Engineer: The target is a Trm112p-like protein from Planctomycetota: MSQDDLLALIQCPITQQKLVYADQTLIEEINQRIEQNDVRDQQDQRVQAPLEGGLVSADGKFLYAIRGGIPTLVADRAIALVA

The starting nanobody, numbered sequentially, is: QVQLVESGGGLVQAGDSLRLSCAASGRTLSDYAMGWFRQALGKEREFVAVIFDEGDTTYYTDSVKGRFTISRDNAKNTVYLQMNSLKPEDTAVYYCARISFRYSPSSNGHGLKVYWGQGTQVTVSS

Folding the sequences together gives this model.
């Protein structure tokens, strides 16, 4: 099985950069901010549900939530990771 | 248990088209990323195409871009692979797959769980 082949082909819908899995520390940090209502997506909608994991753009700027084993690879649902 | 049943394979000439179908039973396909993989004789199974639930975002391996199109019909619980301009190097067993992007700390966040169909043979003669 070549999961690296699949991961090499999926791209950030905003920047077309390669995506990598977020590490556990980042997911835990974001989930604590979600619990405090401190996370909004690119459509300025509150992110209410915790993340199971995430895929992050290579520049580290955008995260796409994984829930139920499904990443939400949609630009409007991206979570900005800086600022 | 989810069961994936592929159909539409066969023997065709280079330049022909085929449409593969994958019907699922037991679960709604919109709850999963769905894809196609292929395995040529003597080679490892390789990724071909994937379609994600939200936005119907798709990705393809480079050798099929512009020639293959993955799509789905959630009302029919079916995923399709339209294969145009077929080449002899497309000869393979094609597998429908349900793909889960499981998070795993022990694999540094990497983890795919793939649930395979039985496969359908596509043979492209020159």
């Amino acid at each position: 099985m070549s999961q690296d082949d699949l991961l090499a082909l999926i791209q950030c819908p905003i920047t077309q950069q390669k995506l990598v899995y977020a590490d556990q520390t980042l997911i835990e940090e974001i989930n604590q901010r979600i619990e405090q209502n401190d996370v909004r997506d690119q459509q300025d909608q509150r992110v209410q549900a915790p993340l199971e994991g995430g895929l992050v753009s290579a520049d580290g700027k955008f995260l796409y939530a994984i829930r139920g084993g499904i990443p939400t690879l949609v630009a409007d649902r991206a979570i900005a990771l800086v600022a | 248990q989810v069961q994936l049943v592929e159909s539409g394979g066969g023997l065709v000439q280079a330049g022909d088209s085929l449409r593969l179908s994958c019907a699922a039973s037991g679960r709604t396909l919109s709850d999963y990323a769905m894809g196609w993989f292929r395995q040529a004789l003597g080679k490892e199974r390789e990724f071909v195409a994937v379609i994600f639930d939200e936005g119907d975002t798709t990705y393809y391996t480079d050798s099929v871009k512009g020639r293959f199109t993955i799509s789905r019909d959630n009302a029919k619980n079916t995923v399709y692979l339209q294969m145009n301009s077929l080449k002899p190097e497309d000869t393979a067993v094609y597998y429908c797959a349900r793909i889960s992007f499981r998070y795993s700390p022990s694999s540094n966040g990497h983890g795919l769980k793939v649930y395979w169909g039985q496969g359908t043979q596509v043979t492209v003669s020159s």

Analyst: Every structure and binding effect here is computed rather than measured.

Engineer: What do T57L, Y59S and G111L do to the nanobody?

Analyst: They are predicted to weaken binding greatly, leaving no reliable pose. T57 hydrogen-bonds to the target's L73 backbone, which leucine's side chain cannot do, and serine is too small to cover target I10, Q11 and L73 like Y59. Either loss could matter.

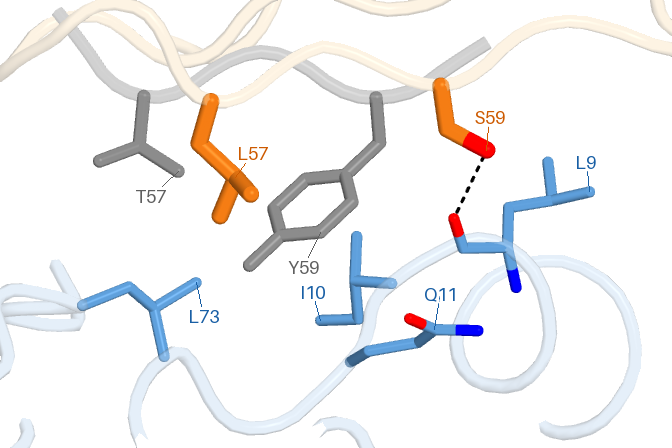
Y59S and T57L near target I10, Q11 and L73, with old side chains gray, new ones orange and target residues blue. Only one of the repeated predictions is pictured each time, with dashes for its possible hydrogen bonds; only those that persist from model to model count as bonds in the text.

Engineer: What about H110Y with V114F?

Analyst: Predicted binding is essentially unchanged. In CDR3, Y110 keeps histidine's contact with target Y21 and hydrogen-bonds to the A22 backbone, while F114 reaches target Q3 and L6. The extra contacts bring no evident benefit.

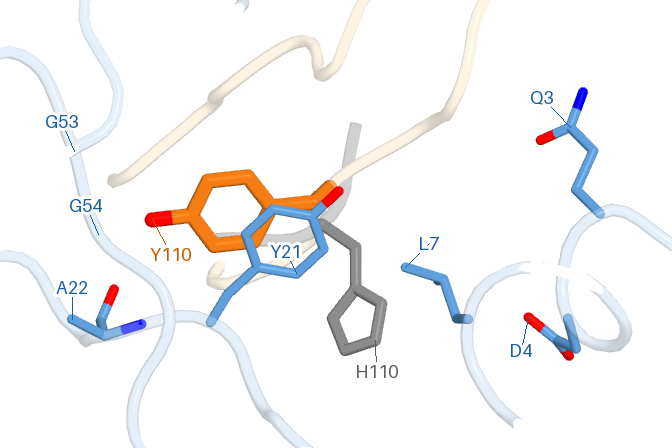
H110Y beside target Y21 and A22.

Engineer: And D31N with Y59R?

Analyst: The pair underperforms in silico, without a dependable pose. D31 in CDR1 only grazes target I70. Y59 in CDR2 is more engaged, and a flexible, charged arginine may replace its ring poorly.

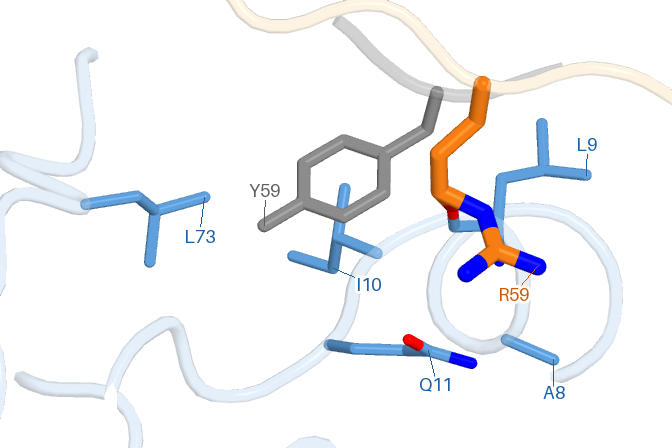
Y59R near target I10, Q11 and L73.

Engineer: Suppose H110Y comes with N108G?

Analyst: It performs about the same in silico, so the start remains the working design. Y110 spreads over target Y21, G53 and I66, but binder V50 leaves target L6. Position 108 makes no lasting contact either way.

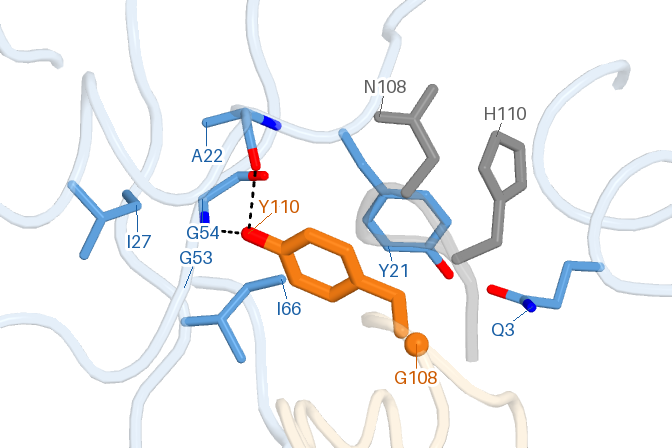
H110Y and N108G with target Y21, G53 and I66.

Engineer: What does the next step, S100D with N108G, give?

Analyst: It is predicted to stabilize the complex and becomes the working design. D100, like serine, just brushes target G69, and G108 stays free. However, binder F101 gains a backbone hydrogen bond to target Y21, and binder L112 meets target L7, so CDR3 may settle differently.

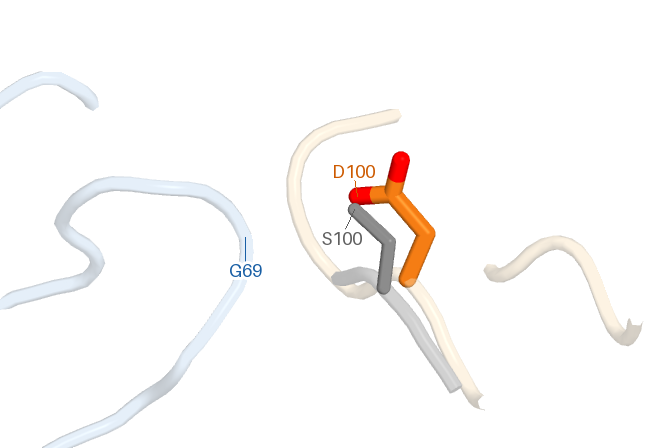
S100D beside target G69.

Engineer: On that background, what about G109T, H110Y and V114F?

Analyst: The variant is predicted to bind far more weakly, and its placement is uncertain. In the working design, H110 hydrogen-bonds to target D4 and V114 rests on target Q3. Enlarging both may crowd that arrangement.

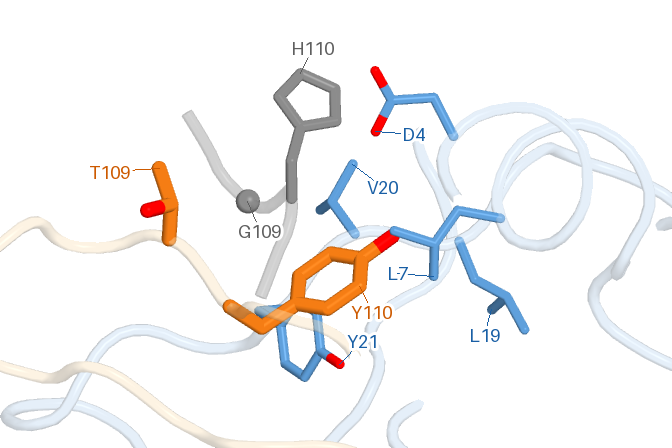
H110Y and G109T, overlaid on the earlier pose, near target D4, L7 and Y21.

Engineer: How about H110Y with K113E?

Analyst: Together they are predicted to destabilize the complex. Position 110 trades target D4 for Y21, Q24, E52 and G53, while E113 has no steady partner. The contacts recently gained by binder F101 and L112 disappear, perhaps offsetting the new ones.

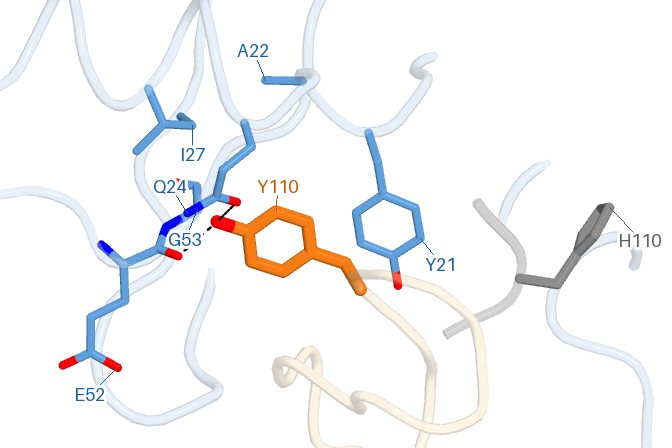
H110Y among target Y21, Q24, E52 and G53, with the old binder overlaid on the new pose.

Engineer: And D31N, G109T and H110Y together?

Analyst: They outperform the working design in silico by a large margin and are carried forward. The pose shifts. Y110 lies against target Y21, A22, G53 and I66, hydrogen-bonding to the A22 and G54 backbones, which suits a ring tipped with a hydroxyl. Binder N31 and Y32 settle on target I70, while T109 makes no steady contact. Y110 made similar contacts earlier without a gain, so the credit belongs to the combination.

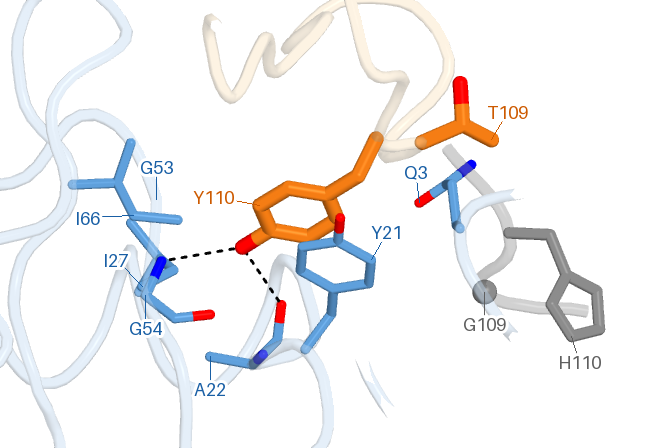
H110Y and G109T near target Y21, A22, G53 and G54, with the old binder overlaid on the new pose.

Engineer: What happens with F52Y and G108V?

Analyst: Predicted binding weakens sharply, with no convincing pose. F52 in CDR2 sits against target I10, P71 and L73, a nonpolar patch where a hydroxyl may lack room or a partner. Valine could also restrict a bend that glycine allows.

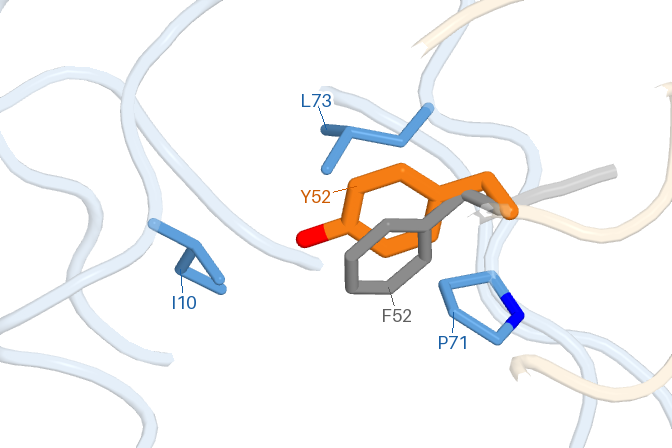
F52Y, overlaid on the earlier pose, beside target I10, P71 and L73.

Engineer: And P105V with Y110K?

Analyst: The variant underperforms badly in silico. The pose moves, and V105 adds contacts with target I27 and E52, but K110 retains only target Y21. Losing tyrosine's broad packing and hydrogen bonds plausibly outweighs the additions.

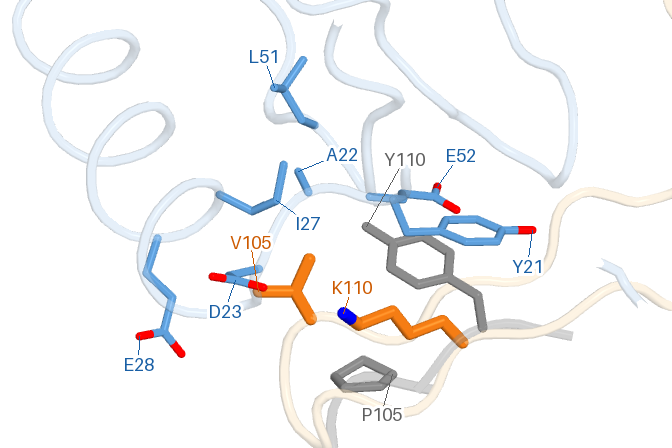
Y110K and P105V near target Y21, I27 and E52.

Engineer: What do R102Y and K113E do?

Analyst: They are predicted to strengthen binding, and both join the working design. Neither CDR3 position holds a steady target contact before or after, so contacts don't explain it. Making the binder less positive might suit this acidic target, though K113E also appeared in a pair that underperformed.

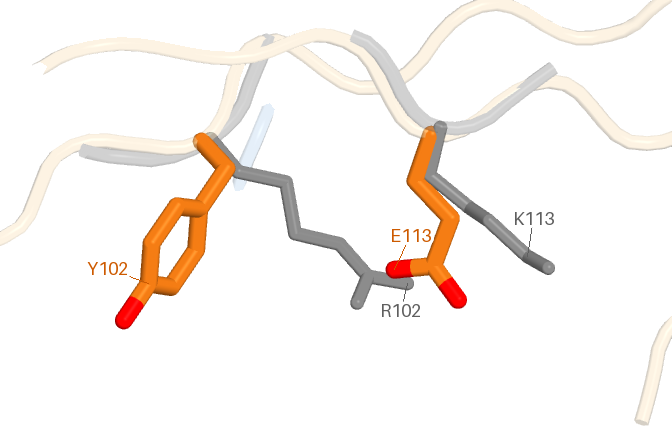
R102Y and K113E, with no target residue close enough to draw.

Engineer: Next, Y110D with G111T?

Analyst: This step is predicted to destabilize the complex severely. T111 gains a backbone hydrogen bond to target Y21, but D110 keeps only its Y21 contact. Aspartate is probably too short to reach the target backbone at A22 and G54.

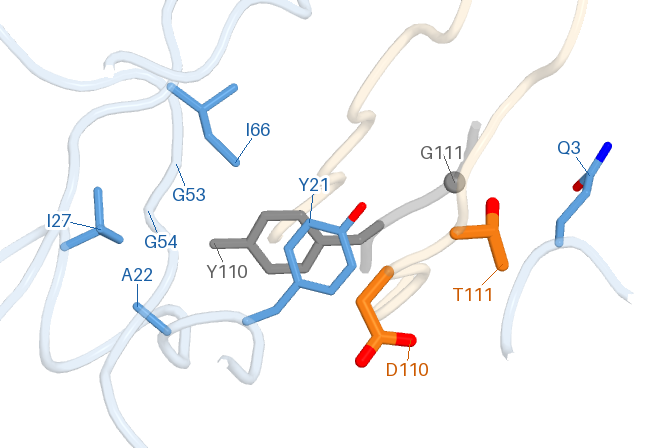
Y110D and G111T near target Y21, A22 and G54.

Engineer: How do Y59G and F101L fare?

Analyst: Much weaker binding is predicted, and no pose is trustworthy. Glycine removes the ring covering target L9, I10, Q11 and L73. Leucine stays hydrophobic but may not fill F101's space between target L6, I66 and P71.

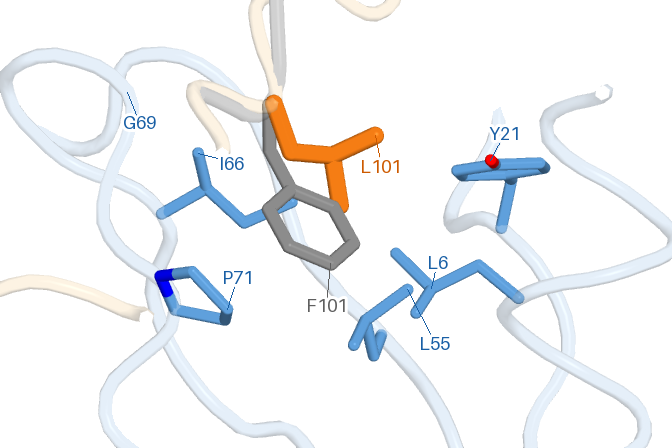
F101L among target L6, I66 and P71.

Engineer: And Y59M with Y103K?

Analyst: They underperform heavily in silico. M59 still touches target I10 and Q11, but loses L9, L73 and the hydrogen bond to Q11's backbone. In CDR3, K103 swaps packing on target E52 and G53 for hydrogen bonds to Q24 and E52. Either missing ring could be responsible.

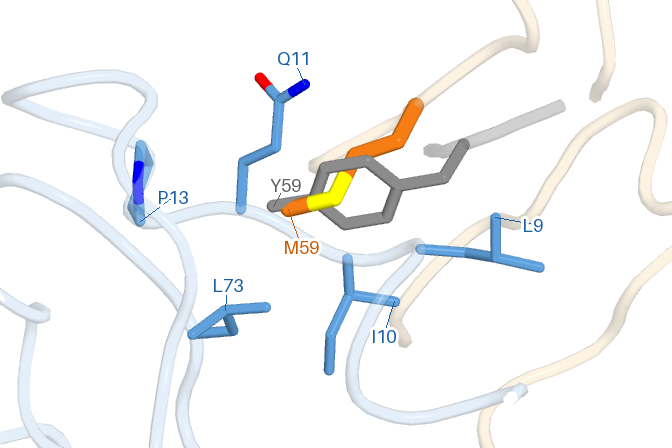
Y59M near target L9, I10, Q11 and L73.

Engineer: What about S30G with Y32L?

Analyst: These CDR1 substitutions are predicted to weaken binding substantially, with no settled pose. S30 only skims target I70, whereas Y32 leans on it. Leucine may cover it less well, or glycine may loosen the loop.

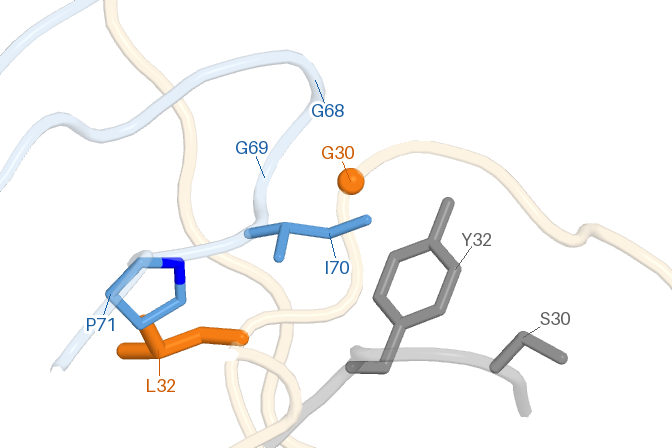
Y32L and S30G, overlaid on the earlier pose, near target I70.

Engineer: And V50G with F52M?

Analyst: The complex is predicted to be far less stable, its geometry unresolved. V50 makes only marginal contact with target L9 and I10, but may support CDR2. Flexible methionine may fit target I10, P71 and L73 less snugly than phenylalanine.

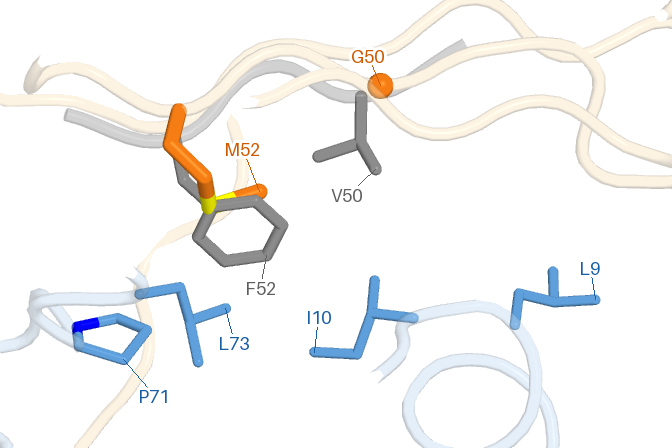
F52M and V50G near target L9, I10, P71 and L73.

Engineer: What comes of Y32L with F101Q?

Analyst: This variant is also predicted to bind much more weakly, without a credible pose. It removes the ring on target I70 and puts a polar amide where F101 meets target L6, I66 and P71. Y32L already featured in a large drop, so glutamine's share is unclear.

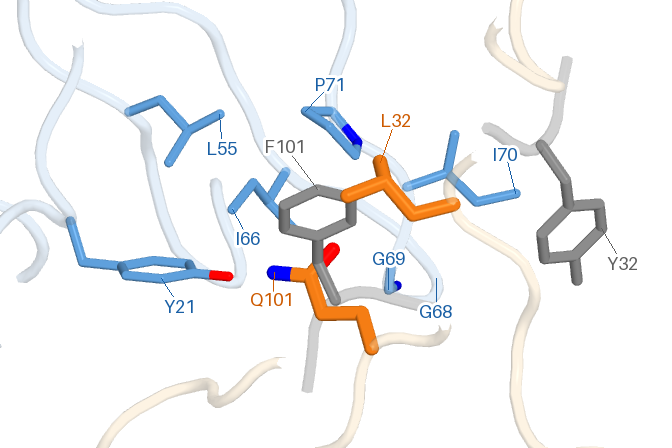
F101Q and Y32L near target I66, I70 and P71.

Engineer: Which design is best overall?

Analyst: The one carrying D31N, S100D, R102Y, N108G, G109T, H110Y and K113E. It has a confidently modelled interface and is predicted to bind far more tightly than the start.

Its sequence is: QVQLVESGGGLVQAGDSLRLSCAASGRTLSNYAMGWFRQALGKEREFVAVIFDEGDTTYYTDSVKGRFTISRDNAKNTVYLQMNSLKPEDTAVYYCARIDFYYSPSSGTYGLEVYWGQGTQVTVSS

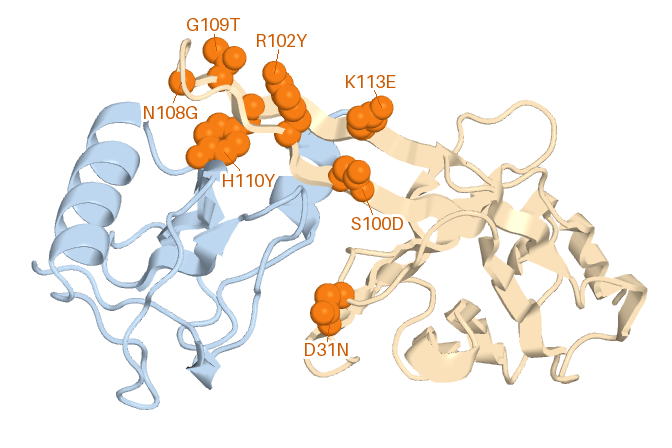
The final complex, with the target pale blue, the binder pale orange and side chains that differ from the start as orange spheres.

Engineer: What does this target want from a binder?

Analyst: The predictions favor aromatic rings on its hydrophobic patches, backed by hydrogen bonds to its backbone. Binder F52 covers target I10, P71 and L73, and F101 covers L6, I66 and P71. Tyrosine suits binder position 59, bonding to target Q11, and, in the right context, position 110, bonding to A22 and G54. Around these, binder N31 and Y32 rest on target I70, Y103 on E52 and G53, and T57 bonds to L73.

They disfavor replacing those rings with small, flexible or charged side chains, and possibly even adding a hydroxyl at 52. Every substitution came with others, so these preferences are inferences. Extra contacts alone are a poor guide, and CDR3 positions away from the target may matter too.